Engineer: The target is a Roadblock/LAMTOR2 domain-containing protein from Burkholderiaceae: MTFANTSMNGSREPVPESLQTLVEYLELSLDRAASVVMTRHTNDVCTVYLGDPAGLIEEMKKLGTIAIPLANEMLELTRSGVNEMEIGGQAYRFVRTFTQVEDAAAVVFSAA

The starting binder is an antibody Fv, numbered sequentially along each chain: VH: QVQLVQSGAEVKKPGSSVKVSCKASGGLFFDLHIHWVRQAPGQGLEWMGGIYRFLGYTDYNQRFKGRVTITADESTSTAYMELSSLRSEDTAVYYCARSGGSSPDDNDGMYWGQGTLVTVSS VL: DIVMTQTPLSLSVTPGQPASISCRSSQSLNLYTLFNKLHWYLQKPGQSPQLLIYFGSNRASGVPDRFSGSGSGTDFTLKISRVEAEDVGVYYCMQSRLSPYTFGQGTKLEIK

Predicted starting complex, target first:
């Protein structure tokens, strides 16, 4: 399913799959007062968890996987630190950080 | 601040290969996007490709298809670019550069190594 | 590939006078109103390029405030309010929106 993002000037562009995916995860993180934690355990996919990045991965809820090209697009369309953006007509504010969870590299998206 | 130090100048014959190293220090290597850019004498800048360390994702300029291999060694915080089947027009300064990181100034802008002159002559 | 076109290609400036360099892209460098994926570099004689401006208008750390960037979409400008002798070199714009990343041809700035 493809969503369109309407700019302030009324133009419409399809929302990239990476941002649609990020929005779905961010909405879950708000419902649970948790962070979206994305790690890479294999060369093919990133694994996405919902939980506390200061905790153990085994204590987080696994949400699914993201193919590496999609994860790359997600990182290219966001920035480290505070992000303020409109996706699918809805405003989102979140913080992207890079950290380690149990010695594994992770990207964390936290609703602000 | 992450610093990039490249290997020394090389003189190569046509048809051979060159492998240039780029050692990162002073920060995390795993959160960097490492790029390779070349500059022929008196010419502009040409992006060759890059590797996003977190993702293991390597992207190449199709202009160099099949001749460029970009790799990284996490244990030594070193990225490598190998260019094969060298031609005289490959004579250039080869730069590594990094973008990304966890700095408040994190951005797509590149911070460059010192450059490595590769001369290809018969 | 996104083509980057700089004008002028050469610029001779009296010290203390302003300078302006234009960079145009064949495609828009801002997407979903996030940020302009356009950056400016100075390559001083015998040196590596150094970052001046990122995301169209943000000065890199340590860059004097006489350097400013402006523009959006396809048209970007680098301005130097008062040119100094150390500003001599070649200025390049670069786009990071789409692979392969591409540079303008360069603008050589000289003191007359």
């Amino acid at each position: 399913m493809t969503f369109a993002n309407t700019s302030m000037n009324g133009s419409r562009e399809p929302v990239p799959e990476s941002l649609q995916t990020l929005v779905e995860y961010l909405e879950l993180s708000l419902d649970r007062a948790a962070s979206v934690v994305m790690t890479r355990h294999t060369n093919d996919v990133c694994t996405v968890y919902l939980g506390d990045p200061a905790g153990l991965i085994e204590e987080m809820k696994k949400l699914g996987t993201i193919a590496i090209p999609l994860a790359n697009e997600m990182l290219e369309l966001t920035r480290s630190g505070v992000n303020e953006m409109e996706i699918g007509g809805q405003a989102y504010r979140f913080v992207r950080t890079f950290t380690q969870v149990e010695d594994a590299a992770a990207v964390v998206f936290s609703a602000a | 601040q992450v610093q990039l130090v490249q290997s020394g100048a090389e003189v190569k014959k046509p048809g051979s290969s060159v492998k240039v190293s780029c050692k990162a220090s002073g920060g995390l290597f795993f959160d960097l996007h490492i790029h390779w850019v070349r500059q022929a004498p008196g010419q502009g800048l040409e992006w060759m490709g890059g590797i996003y360390r977190f993702l293991g994702y390597t992207d190449y300029n199709q202009r160099f298809k099949g001749r460029v291999t970009i790799t990284a060694d996490e244990s030594t915080s070193t990225a490598y670019m190998e260019l094969s089947s060298l031609r005289s027009e490959d004579t250039a300064v080869y730069y590594c550069a990094r973008s990304g990181g966890s700095s408040p100034d994190d951005n797509d802008g590149m911070y460059w190594g010192q450059g490595t002159l590769v001369t290809v002559s018969s | 590939d996104i083509v980057m076109t700089q004008t002028p290609l050469s610029l001779s400036v009296t010290p203390g006078q302003p300078a302006s360099i234009s960079c145009r892209s064949s495609q828009s460098l801002n997407l979903y109103t996030l940020f302009n994926k356009l950056h400016w570099y100075l390559q001083k004689p015998g040196q590596s390029p150094q970052l001046l401006i990122y995301f169209g208008s943000n000065r890199a750390s340590g860059v004097p405030d006489r350097f400013s960037g402006s523009g959006s979409g396809t048209d970007f400008t680098l301005k130097i309010s008062r040119v100094e002798a150390e500003d001599v070199g070649v200025y390049y714009c670069m786009q990071s929106r789409l692979s392969p990343y591409t540079f303008g041809q360069g603008t050589k700035l000289e003191i007359k």

Where do they meet?

Analyst: In CDR-H2, heavy F54 lies against target strand residues including M38, F98 and V107, while heavy Y52, L55 and Y57 line the helix bearing target I68, N72 and L75. Heavy F30 and D31 also touch target F98. The light chain reaches target P14, P16, E76 and R79. All structures and binding effects here are computed rather than observed.

Engineer: Is the interaction likely to be reinforced by light Y32→L?

Analyst: No, likely undermined, and severely. In the parent, this CDR-L1 tyrosine rests on target P16 and hydrogen-bonds to the backbone of target P14. Leucine has neither the ring nor the hydroxyl, which may explain why the design has no reliable predicted placement.

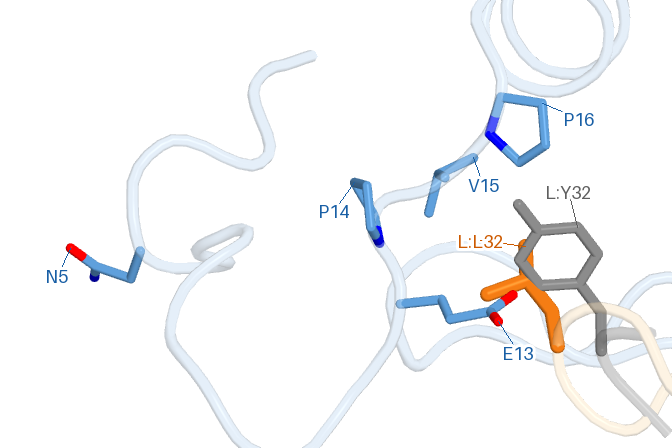
Light Y32→L near target P14, V15 and P16, with the old side chain gray, the new one orange and target residues blue. In every panel, a dashed line is a polar contact in that particular model; a bond that most other predictions lack is treated as absent in the text.

Engineer: With heavy Y57→N/light L34→K, does the binder become less sticky?

Analyst: No, it is predicted to be about equally sticky. The smaller asparagine keeps target I68 but loses N72. Light L34 has no steady partner, whereas lysine forms a salt bridge with target E84. The changes may offset each other, or both may matter little. The parent stays.

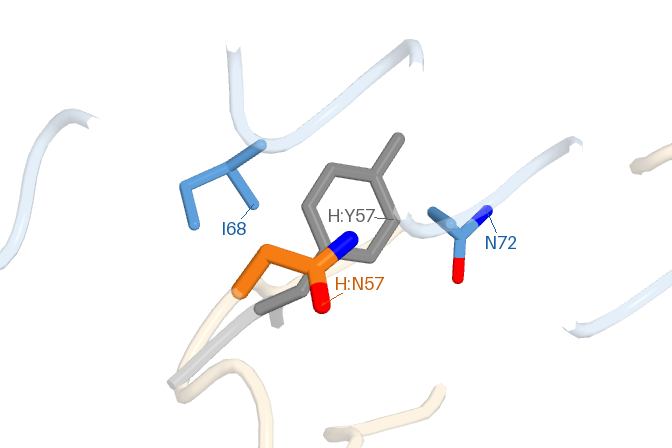
Heavy Y57→N beside target I68 and N72.

Engineer: Give me a call on heavy L55→M/light Y32→F: keep, cut, or indifferent?

Analyst: Cut; predicted binding worsens greatly. Heavy L55 sits against target I68, A71, N72 and L75, with a backbone hydrogen bond to target R40. Methionine trades its branched shape for a flexible chain, while phenylalanine removes the hydroxyl of light Y32. Both mutations look conservative, but no dependable pose emerges, and either could be responsible.

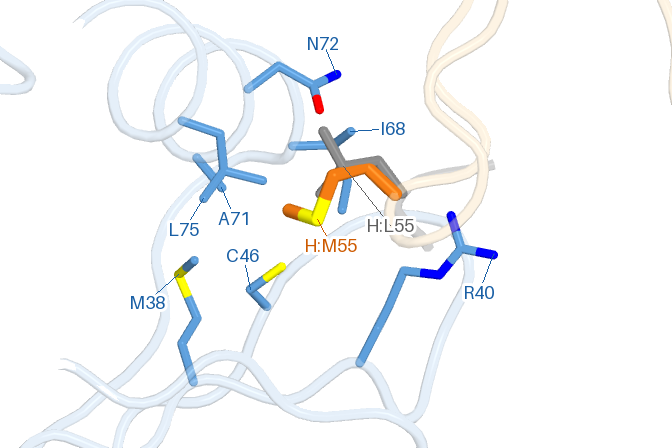
Heavy L55→M among target R40, I68, A71, N72 and L75.

Engineer: In what direction, if any, would heavy L55→F/light Y32→R move binding?

Analyst: Sharply downward in the prediction, with no trustworthy pose. Phenylalanine may be too broad for the leucine's place against the target helix, and arginine may be a poor substitute for a ring lying on target P16. Their effects cannot be separated.

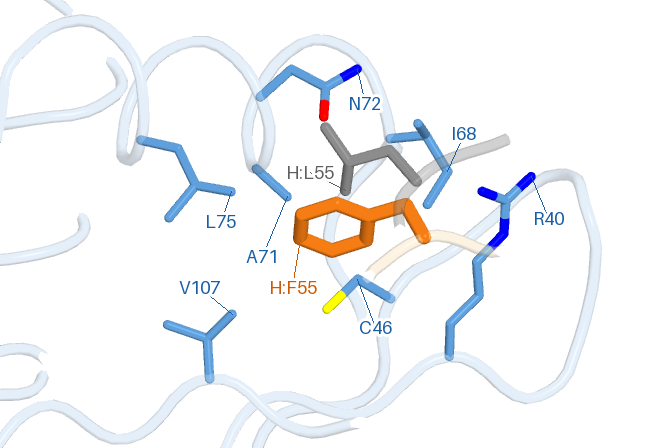
Heavy L55→F near target C46, I68, A71, N72 and L75.

Engineer: Does heavy F54→Q/L55→Y make a better or a worse binder?

Analyst: A far worse binder, as modelled. Heavy F54 contacts target M38, T39, L75, F98, A105, A106 and V107, a mostly nonpolar patch that glutamine probably suits poorly. Tyrosine adds bulk next door at the same time. The design cannot be placed with confidence, so these explanations rest on the parent's contacts.

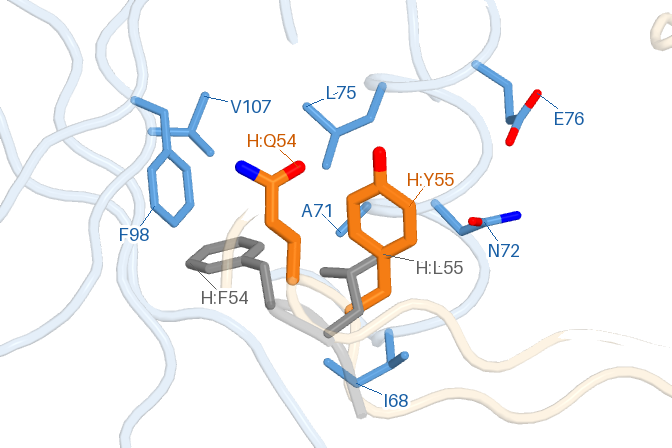
Heavy F54→Q/L55→Y laid onto the parent's pose, near target N72, L75, F98 and V107.

Engineer: Is binding gained or reduced with heavy L55→N/light L31→V?

Analyst: Reduced, by the prediction, and the pose is uncertain. Asparagine puts a polar amide where leucine meets target I68, A71 and L75. Light L31 only grazes target E13, so the heavy mutation is the likelier cause, though it is not isolated.

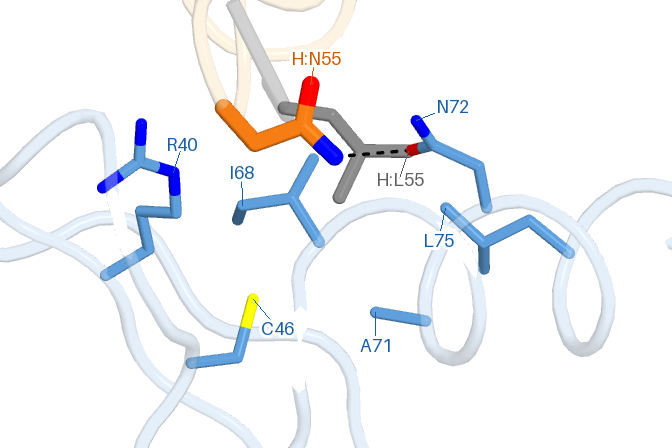
Heavy L55→N beside target I68, A71, N72 and L75.

Engineer: Is the interaction likely to be reinforced by heavy D31→Y/L55→D?

Analyst: No, likely undermined, again without a settled pose. Tyrosine enlarges the CDR-H1 residue touching target F98, and aspartate brings a charge to the largely nonpolar helix face. Stripping water from that charge could be costly, although either mutation may contribute. The starting design remains the parent.

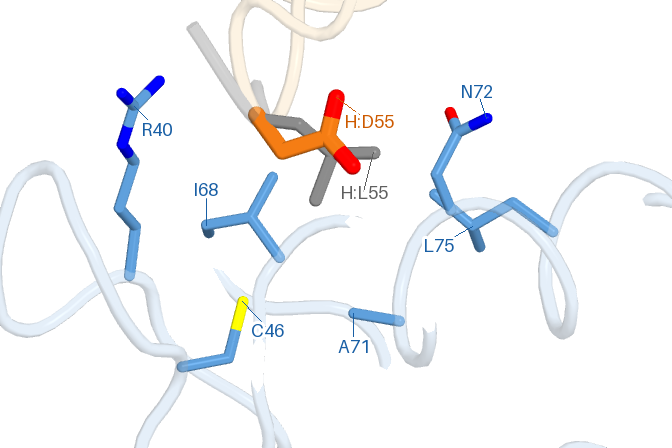
Heavy L55→D near target R40, I68, A71 and L75.

Engineer: With heavy R53→K/light S96→D, does the binder become less sticky?

Analyst: No, it is predicted to become stickier. Heavy R53 in CDR-H2 only brushes target R40, while the lysine has a backbone hydrogen bond to it. Light position 96, in CDR-L3, hardly meets target E76 as either serine or aspartate. The new bond may help, but these sparse contacts do not settle which mutation matters. Both enter the new parent.

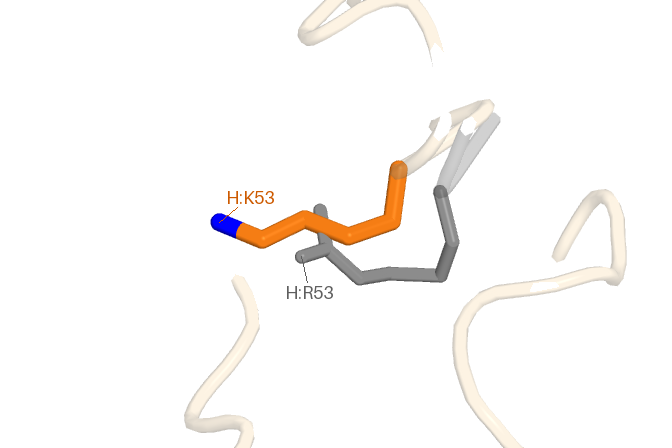
Heavy R53→K, with no target residue close enough to be drawn.

Engineer: Your call on heavy Y52→R: keep, cut, or indifferent?

Analyst: Keep; computed binding improves greatly. Tyrosine simply leans on target L75. Arginine preserves that contact, hydrogen-bonds to target N72 and forms a salt bridge with target E76. Its long hydrocarbon stem and charged tip seem well matched to a helix with nonpolar and acidic residues side by side. That apparently outweighs the nearby positive charge of target R96 and the loss of the backbone bond between heavy L55 and target R40. This design becomes the parent.

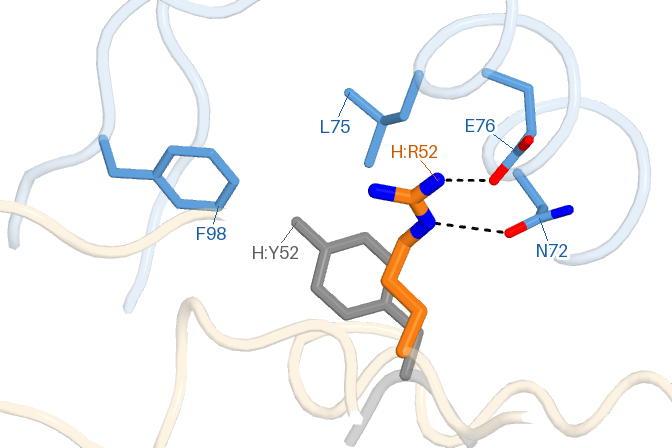
Heavy Y52→R among target N72, L75, E76 and F98.

Engineer: In what direction, if any, would light F35→Y move binding?

Analyst: No clear direction; predicted binding stays put. This CDR-L1 phenylalanine lies against target loop residues T78 and R79. Tyrosine keeps the R79 contact and hydrogen-bonds to its backbone, but gives up T78, while light Y32 loses a contact with target I87. The exchange appears even, and the parent stays.

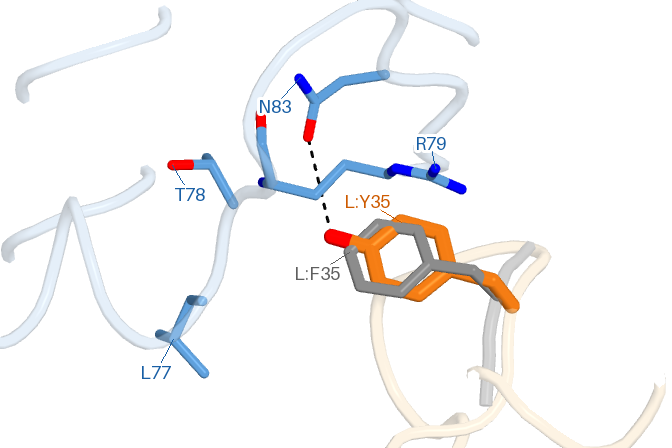
Light F35→Y beside target L77, T78, R79 and N83.

Engineer: Would heavy L55→Y/light F35→D turn this into a better or a worse binder?

Analyst: A much worse one is predicted. Tyrosine keeps the leucine's helix contacts, reaches target C46 and hydrogen-bonds to the backbone of target A71. Aspartate forms a salt bridge with target R79, and heavy G101 gains a backbone hydrogen bond to target S80.

However, the ring packing on target T78 and R79 disappears. Heavy F54 also loses target M38, light Y32 loses target I87, and light L34 loses its backbone pairing with target E84. The new polar contacts may come at the expense of the wider fit.

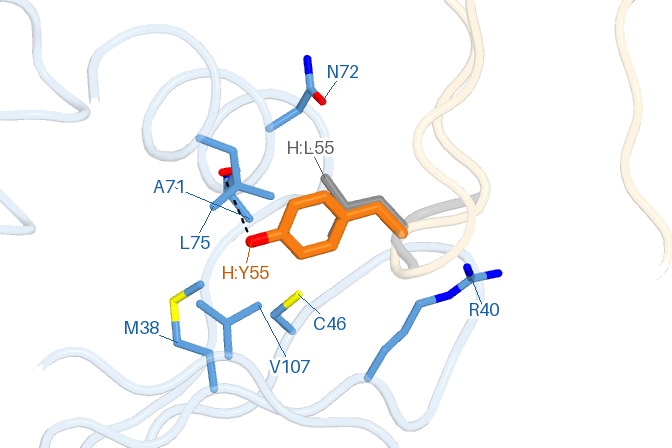
Heavy L55→Y among target M38, C46, A71, N72 and L75.

Engineer: Is binding gained or reduced with heavy K53→R/light F55→I?

Analyst: Neither; it is modelled as about unchanged. In this parent, heavy K53 sits near the like charge of target R40, which arginine only skims. In CDR-L2, isoleucine gives up most of the phenylalanine's contact with target R79. Heavy D108 gains a salt bridge to that arginine, perhaps compensating, while light Y32 loses target I87. Neither mutation is carried forward.

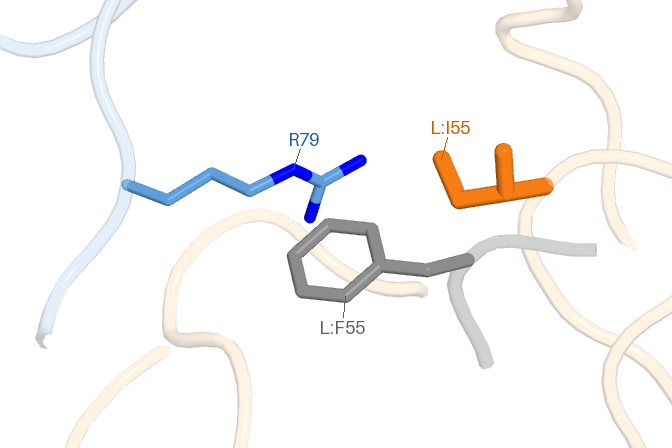
Light F55→I beside target R79.

Engineer: Is the interaction likely to be reinforced by heavy D31→A/K53→P?

Analyst: Yes, likely reinforced. Alanine keeps the contact with target F98 without holding a negative charge against its ring. Proline makes little contact with target R40, but removes the positive charge beside it and may stiffen CDR-H2. The gain could come from relieving unfavorable charges, though neither mutation can take sole credit. Both pass into the parent.

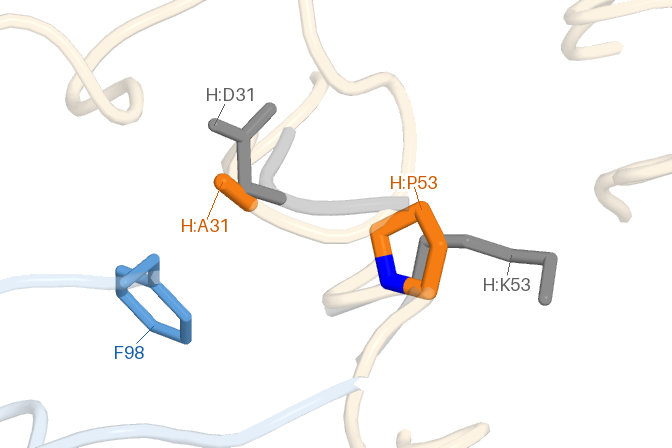
Heavy D31→A/K53→P, with target F98.

Engineer: With heavy S102→A, does the binder become less sticky?

Analyst: No, about equally sticky in the prediction. Either residue at this CDR-H3 position touches target F98. Alanine adds a backbone-to-backbone hydrogen bond with it, and heavy P104 reaches target T97. The serine hydroxyl seems dispensable, but the contacts do not explain why these additions bring no gain. The parent keeps serine.

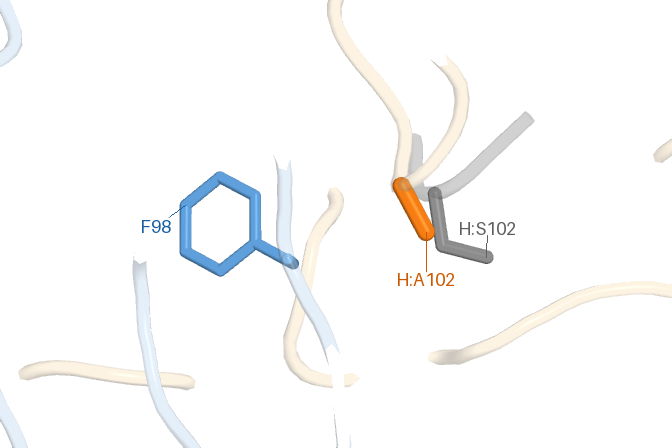
Heavy S102→A beside target F98.

Engineer: Give me a call on light K37→R/L98→R: keep, cut, or indifferent?

Analyst: Indifferent; expected binding is flat, so the parent stands. Light K37 hydrogen-bonds to the backbone of target E76, and arginine bonds to that of target T78 instead, plausibly an equal trade. Light position 98 in CDR-L3 has no lasting target contact before or after.

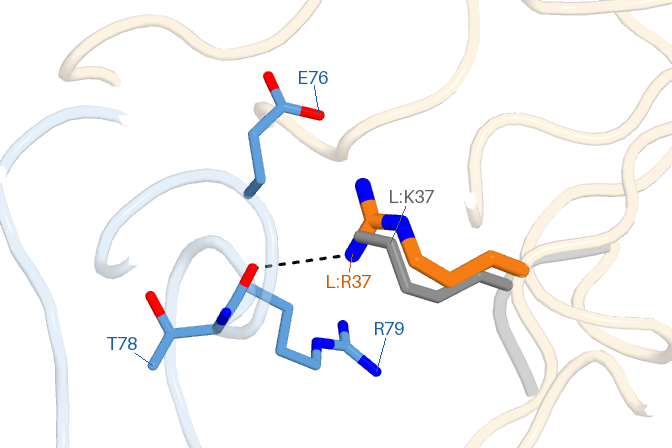
Light K37→R near target E76, T78 and R79.

Engineer: In what direction, if any, would heavy Y57→W/light T33→V move binding?

Analyst: It is predicted to stay about level. Tryptophan covers target I68, P69 and N72 just as tyrosine does, so the larger ring finds no new partner. Valine exchanges threonine's packing on target M85 for glancing contacts with target L77, E84 and M85. Neither is adopted.

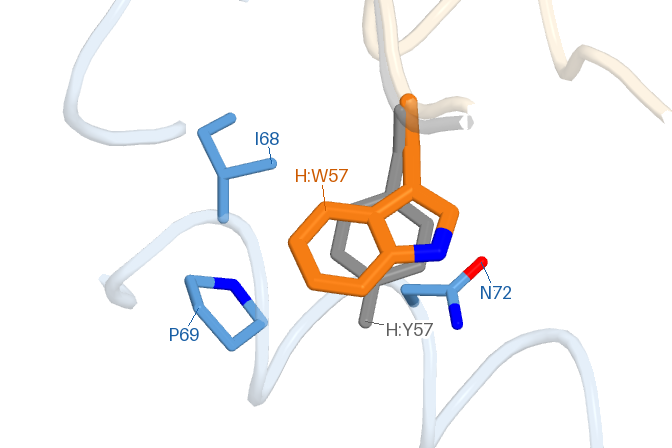
Heavy Y57→W against target I68, P69 and N72.

Engineer: Does heavy F30→L make a better or a worse binder?

Analyst: Neither; computed binding stays comparable. Leucine retains target F98 and A105 but loses Q100, and heavy D108 no longer rests against target R79. A smaller nonpolar side chain seems sufficient at this CDR-H1 position, but offers no advantage, so phenylalanine stays.

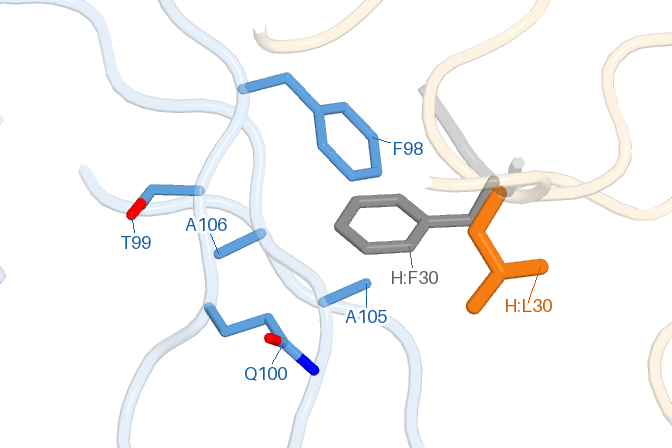
Heavy F30→L near target F98, Q100 and A105.

Engineer: Which design is best overall?

Analyst: The one carrying heavy D31→A/Y52→R/R53→P and light S96→D relative to the start. It has a confidently modelled interface and is predicted to bind far better. Its sequence is: VH: QVQLVQSGAEVKKPGSSVKVSCKASGGLFFALHIHWVRQAPGQGLEWMGGIRPFLGYTDYNQRFKGRVTITADESTSTAYMELSSLRSEDTAVYYCARSGGSSPDDNDGMYWGQGTLVTVSS VL: DIVMTQTPLSLSVTPGQPASISCRSSQSLNLYTLFNKLHWYLQKPGQSPQLLIYFGSNRASGVPDRFSGSGSGTDFTLKISRVEAEDVGVYYCMQDRLSPYTFGQGTKLEIK

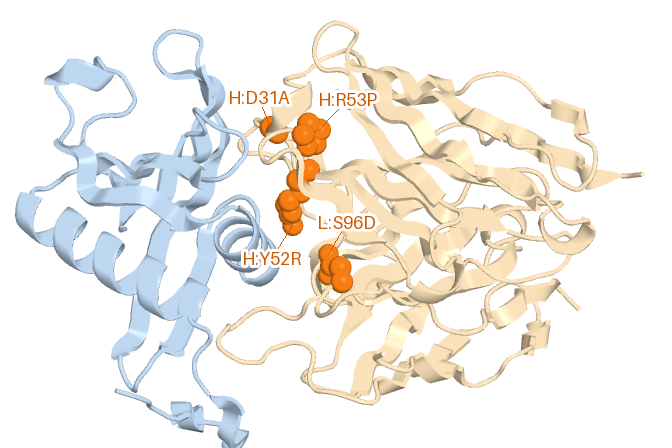
The whole final complex, with the target pale blue, the binder pale orange and side chains that differ from the start as orange spheres.

Engineer: What does this target want from a binder?

Analyst: The predictions favor a nonpolar CDR-H2 core, with heavy F54 on the strands around target M38, F98 and V107, and heavy L55 against target I68, A71 and L75. Beside it they favor arginine at heavy 52, reaching target N72 and E76, the only gain traced to a single mutation. Alanine at heavy 31 and proline at heavy 53 are favored as a pair. On the light chain, the preference is for tyrosine at 32 against target P14 and P16, with support from an aromatic ring at 35 on target R79 and backbone pairing with target E84 and E86. Light D96 is retained, but its own contribution is unresolved.

Heavy 30, 57 and 102 and light 37 appear tolerant of the substitutions tried. The predictions argue against replacing light Y32 or disturbing heavy F54 and L55, although those heavy positions only change alongside other mutations. They also caution against adding hydrogen bonds or salt bridges at the cost of the surrounding packing.